Side-chain replacements in a minibinder for a molluscan CXXC motif containing zinc binding protein

Target sequence: MVKISLQICAQLERVTELEPADTEDFGWCMKLQCMNCNEETPDFVFASLSESTGVTGGRGSASLVIKCKLCKRENSLDIIRDSLGKYNIEDAGKFRTIVTFDCRGVQPTDFKPNDGWKVKGEESNTPFEIDLTELEWYDYDEKASESVSVTEFKHQFK

Starting minibinder, 84 residues: QSEEEILEKLEELMEKFEEELENEEMPEEMVEFLEENFEDDVEFFYFPGGNMRVRREGDRLTISLYRRVDGKFRRYRLRARLRQ

A model of the two together, with the target as the first chain:
């Protein structure tokens, strides 16, 4: 089993606490690579805390269980609930862990944030639900009378 | 009956019943197809543009479908009852 962290980096303009809006239902959209044969999933797959699949052999469950098409090995990825974090204005421009996965036989190789995120105004606490599909988001905080944004969204696995 | 043929047919059905899937309604033809080609309690299919997880619990199917629609990924949660 290998623990792999998804880290993100973004520029934040007058918003903070970037995180999934619904932690149970959020779809962590990734490509996965089988560590036995190096075969990558042909496209992105989704894992969420609200999904659970029994691991063969009766030893618990994982957020995602996937059989490698090439070598037929059953691999799994589990979302570590206590690892979920927020990306704050103080983090802007730096990579920070937002979630850690417990991986068996796979590793993630790519990530798409999609929609389903939230932030709040840095001082106003105005809530925003945001779509990061294009790796950027812009809006206006009426309470603060200021422009807000999340831009230059990047990720890495560590 | 190869895995490739099963996936090709599944993609056909998803395209045919796109409106039903958008409303999280499970088409009978798709239930019949999964029933005929699905033997395990959990099956996972991935294909260009998405993946489908099918879970069988007794006479019920629970399906989590993720697919790319117009450049965005959408999630559908579907429930169906197997025929007796």
């Amino acid at each position: 089993m290998v623990k792999i962290s998804l880290q993100i980096c973004a520029q934040l303009e007058r918003v903070t606490e970037l995180e999934p809006a619904d932690t149970e239902d959020f779809g962590w959209c990734m490509k996965l690579q089988c560590m036995n044969c190096n075969e990558e999933t042909p496209d992105f797959v989704f894992a969420s805390l609200s999904e659970s699949t029994g691991v063969t052999g009766g030893r618990g469950s994982a957020s995602l269980v996937i059989k490698c098409k090439l070598c037929k090995r059953e691999n799994s990825l589990d979302i570590i609930r206590d690892s979920l974090g927020k990306y704050n204005i103080e983090d802007a421009g730096k990579f920070r862990t937002i979630v850690t996965f417990d991986c068996r036989g796979v590793q993630p190789t790519d990530f798409k944030p999609n929609d389903g995120w939230k932030v709040k105004g840095e001082e106003s606490n105005t809530p925003f639900e945001i779509d990061l599909t294009e790796l950027e988001w812009y809006d206006y905080d009426e309470k603060a009378s200021e422009s807000v944004s999340v831009t230059e969204f990047k990720h890495q696995f560590k | 009956q190869s895995e490739e043929e099963i996936l090709e047919k599944l993609e056909e059905l998803m395209e045919k019943f796109e409106e039903e899937l958008e409303n999280e309604e499970m088409p009978e033809e798709m239930v019949e197809f999964l029933e005929e080609n699905f033997e395990d309690d959990v099956e996972f299919f991935y294909f260009p543009g998405g993946n489908m997880r099918v879970r069988r619990e007794g006479d019920r199917l629970t399906i989590s479908l993720y697919r790319r629609v117009d450049g965005k990924f959408r999630r559908y949660r579907l429930r169906a009852r197997l025929r007796q």

The site centered on target strands carrying Val45, Phe46, Leu64, Val65 and Ile66, bordered by loops bearing the acidic Asp25, Asp43 and Glu51. The binder faced it with a four-stranded sheet. All structures and binding changes came from computation, with nothing measured. Each mutant was compared with the reference, the best design up to that point.

The first mutant changed binder Tyr46 to Leu, Arg53 to Leu and Arg77 to Thr, and was predicted to lose affinity. Tyr46 had lain against target Thr41, Pro42, Val45, Ile66 and Lys69, while Arg53 and Arg77 formed salt bridges with target Glu51 and Asp25, respectively. No reliable complex emerged, perhaps because ring and charges went together.

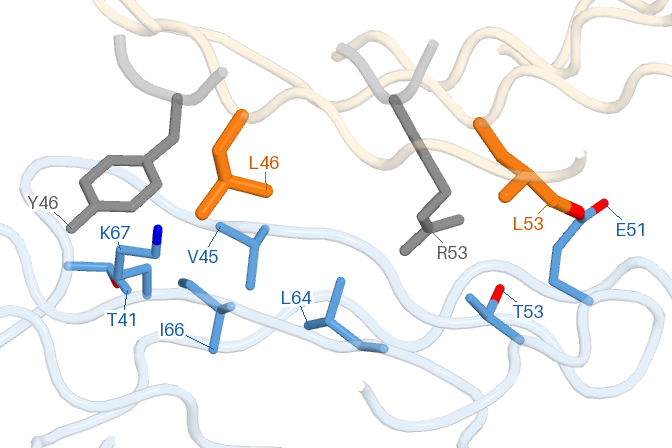
Tyr46 to Leu and Arg53 to Leu near target Val45, Glu51 and Ile66, with old side chains gray, new ones orange and target residues blue. Each close-up shows one of several predicted models, with close polar atoms joined by dashes; the text counts only contacts that most of the models share.

Relative to the reference, Asn51 to Met, Ser64 to Val and Gly71 to Asn made the predicted interaction stronger. Binder Asn51, in strand 2, had only grazed the target, whereas Met51 settled against target Val45, Phe46 and Leu64, plausibly a better match for that greasy patch. Binder Val64 traded a hydrogen bond to target Glu51 for packing, and Asn71 made no lasting contact. This mutant became the reference.

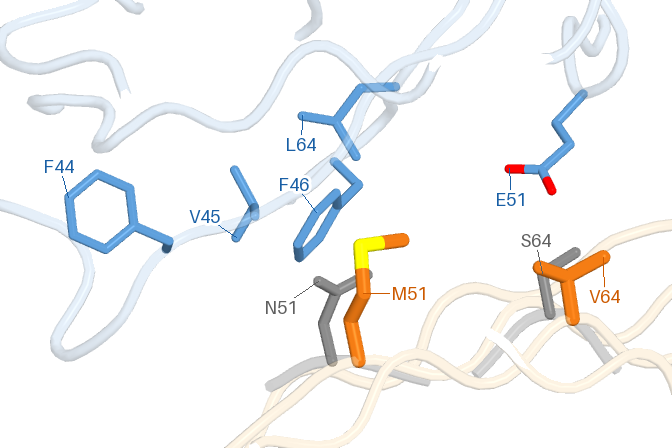
Asn51 to Met and Ser64 to Val beside target Val45, Phe46, Glu51 and Leu64.

The computed effect of Pro48 to Gln, Phe73 to Ser and Arg75 to Met was strongly unfavorable. In binder strand 4, Phe73 had covered target Cys29, Phe44 and Phe46, and Arg75 had hydrogen-bonded to the target Asp25 backbone. The mutant could not be placed reliably; serine probably left that nonpolar surface uncovered.

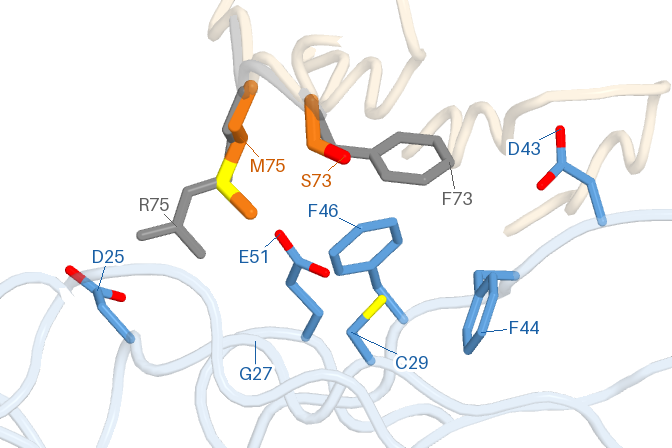
Phe73 to Ser and Arg75 to Met, overlaid on the earlier pose, near target Asp25, Cys29, Phe44 and Phe46.

The mutant with Val64 to Tyr and Tyr66 to Ile was expected to lose much affinity. These strand 3 neighbors had rested on target Glu51 and Phe46, respectively. With no dependable pose, crowding by the new ring could not be separated from loss of the old one.

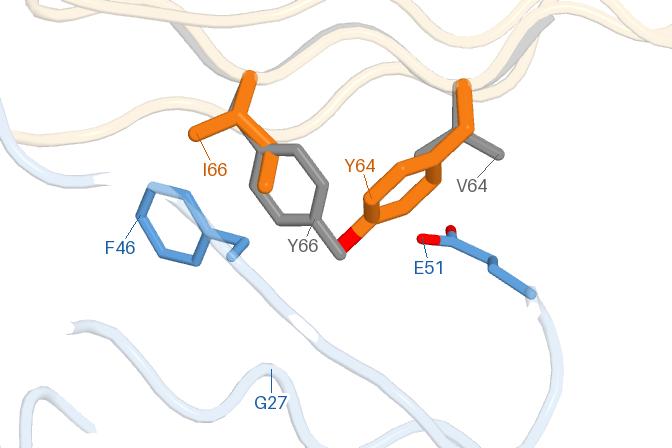
Val64 to Tyr and Tyr66 to Ile, overlaid on the earlier pose, near target Phe46 and Glu51.

Arg55 to Ser with Tyr66 to Lys made the modelled interaction far weaker. Binder Arg55 had only brushed target Ser52, so the likelier cause was putting a flexible, charged chain where a ring had met target Phe46. The complex was too uncertain to confirm this.

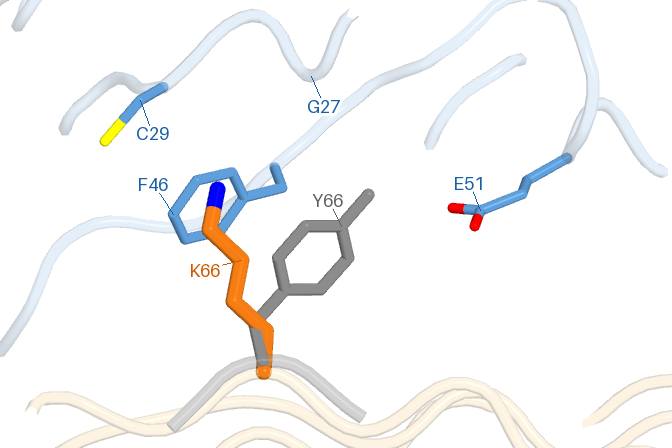
Tyr66 to Lys, overlaid on the earlier pose, near target Gly27, Phe46 and Glu51.

Phe44 to Tyr with Met51 to Asn was predicted to be unfavorable. In binder strand 1, Tyr44 kept the contact with target Val65 but lost Leu64. Binder Asn51 still touched target Val45 and hydrogen-bonded to the Phe46 backbone, but no longer packed against Phe46 or Leu64. Added polarity apparently suited this patch poorly.

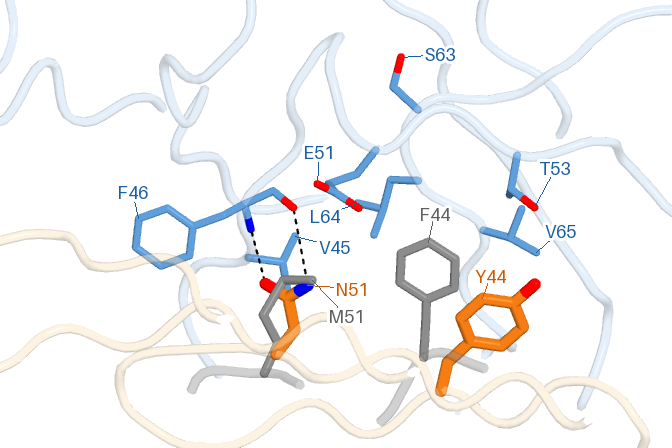
Met51 to Asn and Phe44 to Tyr beside target Val45, Phe46, Leu64 and Val65.

The mutant with Arg53 to Asn and Arg83 to Lys was predicted to gain affinity. Binder Arg53 had packed against target Glu51 and bonded to its backbone; Asn53 hardly reached it, and position 83 stayed off the interface. New hydrogen bonds joined binder Tyr66 to target Glu51 and the binder Tyr46 backbone to target Lys69, so the shorter side chain may have let the sheet settle. Both replacements entered the reference.

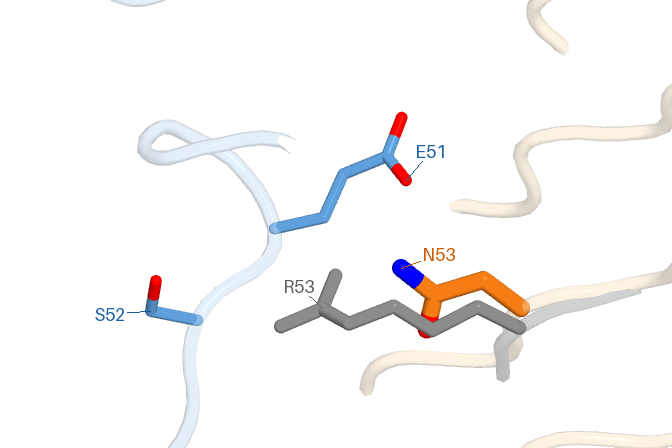
Arg53 to Asn beside target Glu51 and Ser52.

Relative to this reference, Asn37 to Ile and Arg68 to Leu made the computed interaction much weaker. Binder Asn37, in helix 2, had no regular target partner, but Arg68, in strand 3, had formed a salt bridge with target Asp43, despite the like charge of target Lys112 nearby. Leucine could not supply that bridge, and no trustworthy pose was found.

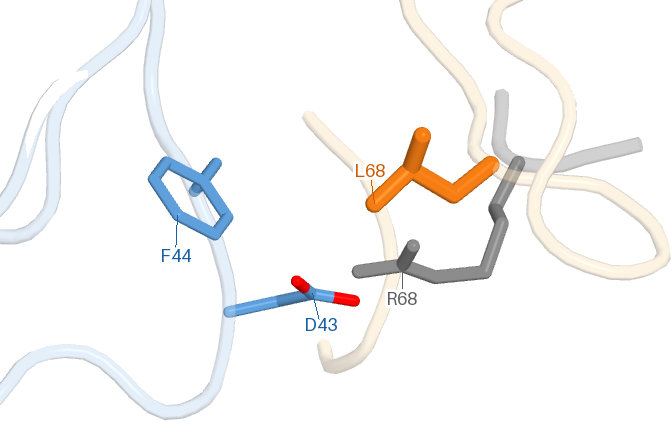
Arg68 to Leu, overlaid on the earlier pose, near target Asp43 and Phe44.

The modelled effect of Phe38 to Glu, Phe44 to Asn and Asp70 to Asn was very unfavorable. Only binder Phe44 had consistently touched the target, at Thr53, Leu64 and Val65, a surface that a small amide would cover poorly. The placement was uncertain, and losing Phe38 might also have disturbed the binder's fold.

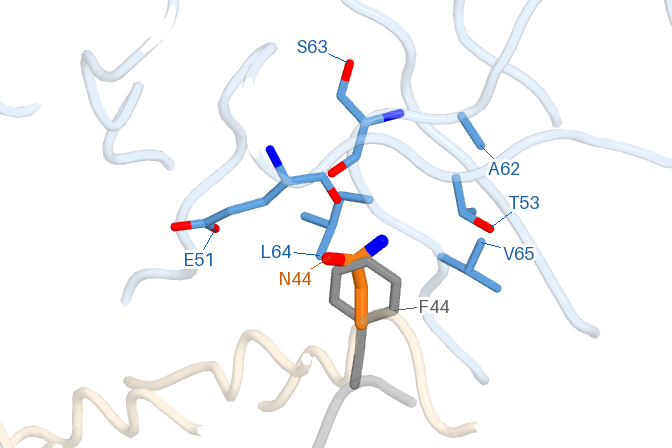
Phe44 to Asn, overlaid on the earlier pose, near target Thr53, Leu64 and Val65.

The mutant with Tyr46 to Leu, Tyr66 to Met and Arg68 to Leu was predicted to lose considerable affinity. The binder shifted, and its Leu46 kept target Val45 but lost Ile66 and Lys69. Its Met66 and Leu68 both lay against target Phe46, but the hydrogen bond to target Glu51 and the bridge to target Asp43 were gone. Nonpolar contact seemingly did not compensate.

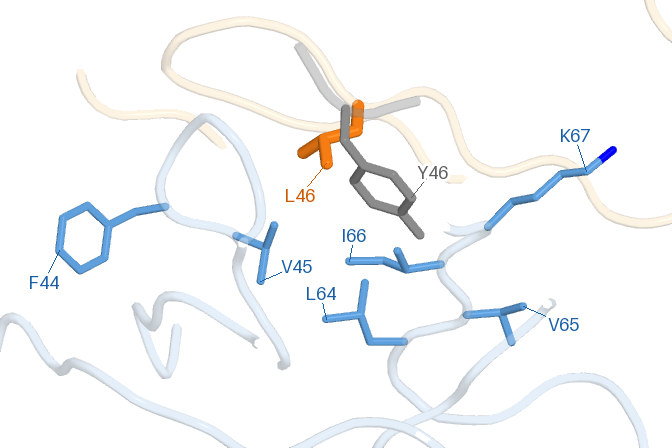
Tyr46 to Leu near target Val45, Ile66 and Lys67.

Glu3 to Gln, Tyr46 to Ala and Asn53 to Ser made the predicted interaction weaker. Binder Ala46 lost the tyrosine's contacts, presumably for lack of reach, and Gln3 no longer approached target Lys69. In a shifted pose, binder Ser53 met target Phe46, while binder Gly49 lost its backbone hydrogen bond to target Asp43.

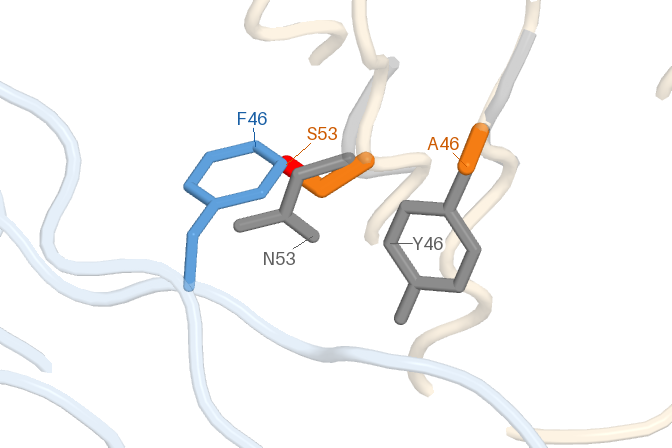
Tyr46 to Ala and Asn53 to Ser with target Phe46, the old binder overlaid on the new pose.

The computed effect of Ile63 to Met and Asp70 to Asn was favorable. Neither binder position, in strand 3 and the following loop, held a target contact before or after. Binder Tyr46 gained packing against target Lys67, and binder Arg77 a salt bridge to target Glu51, but the contacts did not reveal why. This mutant became the reference.

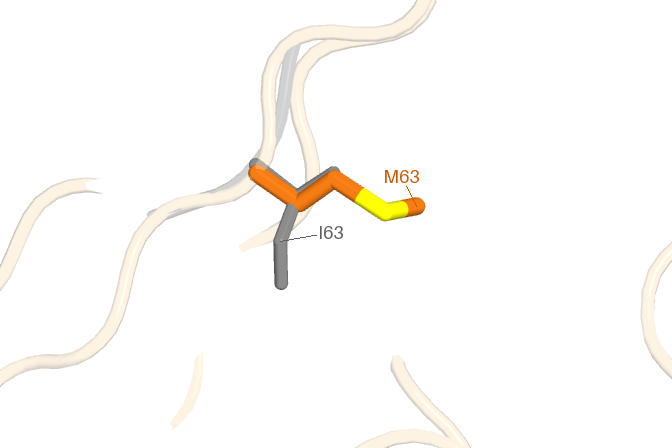
Ile63 to Met, with no target residue near enough to draw.

The mutant with Phe44 to Asn and Arg68 to Leu was expected to lose a great deal of affinity. As the binder moved, its Asn44 left target Leu64 and Val65 for Ile66, and its Leu68 gave up the bridge to target Asp43. A new salt bridge from binder Asp40 to target Lys67 apparently could not offset these losses.

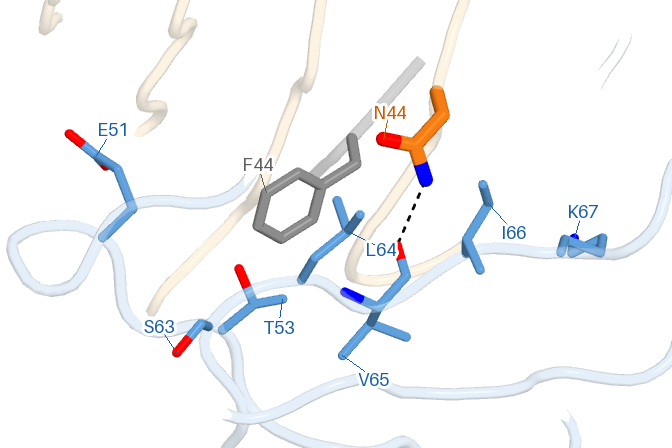
Phe44 to Asn near target Leu64, Val65 and Ile66.

Relative to the reference, Glu11 to Leu and Arg68 to Leu made the modelled interaction far weaker. Binder position 11, in helix 1, stayed clear of the target, which pointed to the lost Asp43 salt bridge as the probable cause. Binder Tyr46 and Pro48 also slipped off target Thr41 and Pro42, in the same loop as Asp43.

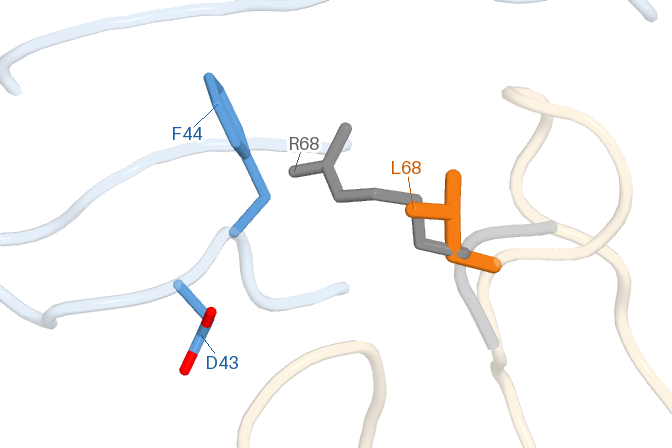
Arg68 to Leu near target Asp43 and Phe44.

Arg55 to Phe with Arg60 to Glu was predicted to be highly unfavorable. Binder Arg55, in strand 2, had hydrogen-bonded to the target Ser52 backbone; phenylalanine could not, and merely skimmed target Glu51. Position 60 made no steady contact, though the added negative charge may have suited this acidic target poorly.

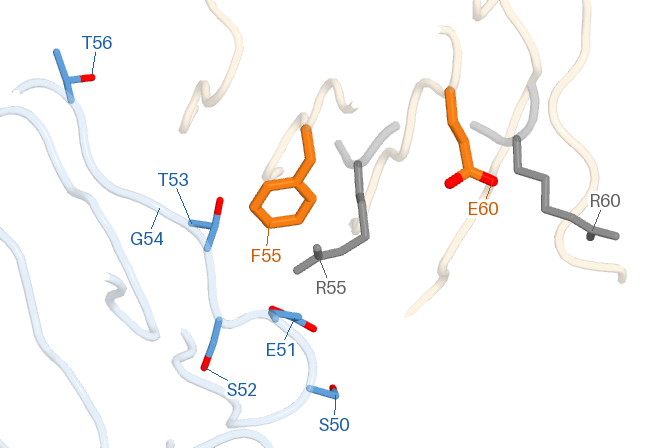
Arg55 to Phe and Arg60 to Glu, shown with target Glu51, Ser52 and Thr53.

The mutant with Gly49 to Tyr, Arg55 to Lys and Tyr66 to Trp was computed to lose much affinity. Binder Tyr49 lost glycine's backbone bond to target Asp43. Binder Lys55 swapped target Ser52 for a salt bridge to Glu51, and Trp66 kept target Phe46 but dropped its hydrogen bond to Glu51. The pose shifted, perhaps to accommodate the added bulk.

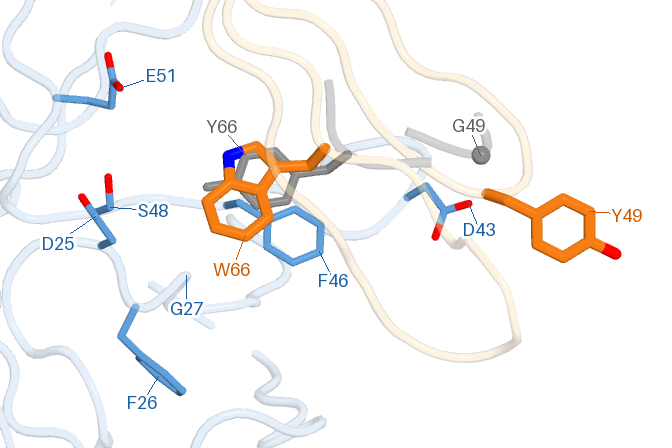
Tyr66 to Trp and Gly49 to Tyr near target Gly27, Asp43, Phe46 and Glu51.

Glu39 to Pro with Phe44 to Asn made the predicted interaction much weaker. Binder position 39, in a loop, stayed away from the target. Binder Asn44 touched target Ile66 and bonded to the Lys67 backbone, but left Leu64 and Val65, and binder Met51 also lost target Leu64. The hydrogen bond seemed a poor trade for nonpolar cover.

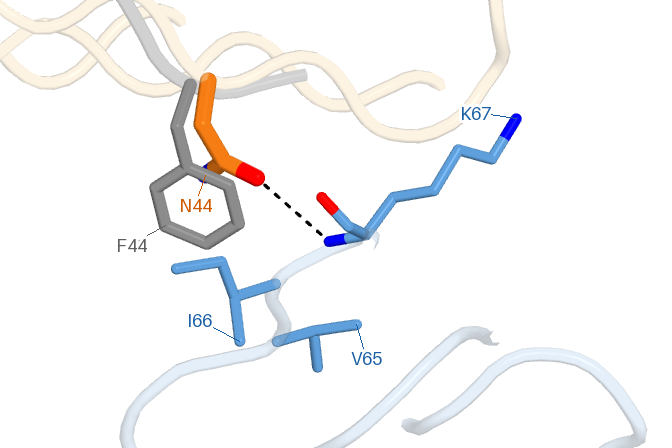
Phe44 to Asn near target Val65, Ile66 and Lys67, the old binder overlaid on the new pose.

The modelled effect of Glu3 to Asp, Glu35 to Lys and Phe44 to Asn was strongly unfavorable. Binder Glu3 had formed a salt bridge with target Lys69, which the shorter aspartate might miss, while Glu35 had no steady partner. No credible complex emerged; loss of the Phe44 ring was again the leading suspect.

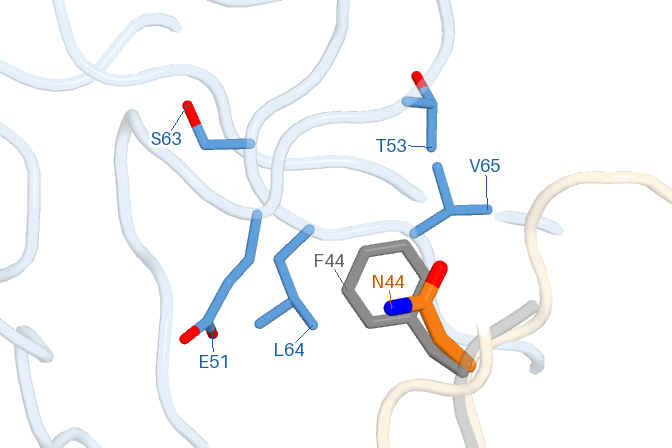
Phe44 to Asn, overlaid on the earlier pose, near target Leu64 and Val65.

The best design carried Asn51 to Met, Arg53 to Asn, Ile63 to Met, Ser64 to Val, Asp70 to Asn, Gly71 to Asn and Arg83 to Lys. It was predicted to bind far better than the start, with a confidently modelled interface.

Final sequence: QSEEEILEKLEELMEKFEEELENEEMPEEMVEFLEENFEDDVEFFYFPGGMMNVRREGDRLTMVLYRRVNNKFRRYRLRARLKQ

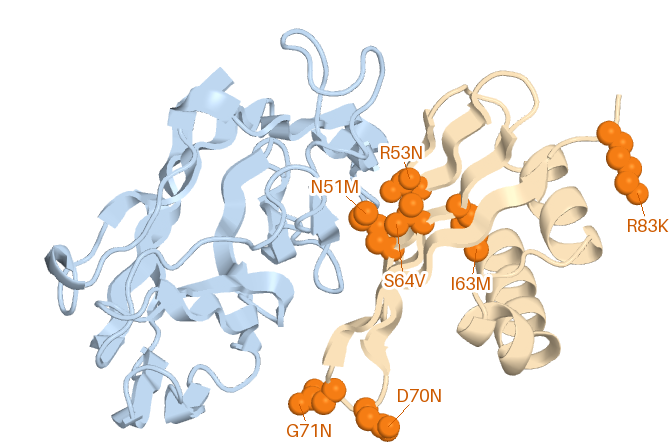
The final complex, with the target pale blue, the binder pale orange and side chains differing from the start as orange spheres.

Because replacements always came in groups, preferences at single positions remained inferences. The predictions favored nonpolar cover at the center: binder Phe44 on target Leu64 and Val65, Met51 on target Val45, Phe46 and Leu64, and Phe73 on target Cys29, Phe44 and Phe46. They favored tyrosines that both packed and hydrogen-bonded, with binder Tyr46 spanning target Thr41 to Lys69 across the site and Tyr66 joining target Phe46 and Glu51.

At the rim, they favored binder Arg68 and the Gly49 backbone against target Asp43, Arg55 at the target Ser52 backbone, Arg75 and Arg77 toward target Asp25, and compact Asn53 and Val64 beside target Glu51. They argued against polar side chains at binder positions 44, 51 and 73, replacing either tyrosine, adding bulk at 49, and exchanging Arg55 or Arg68 for nonpolar residues.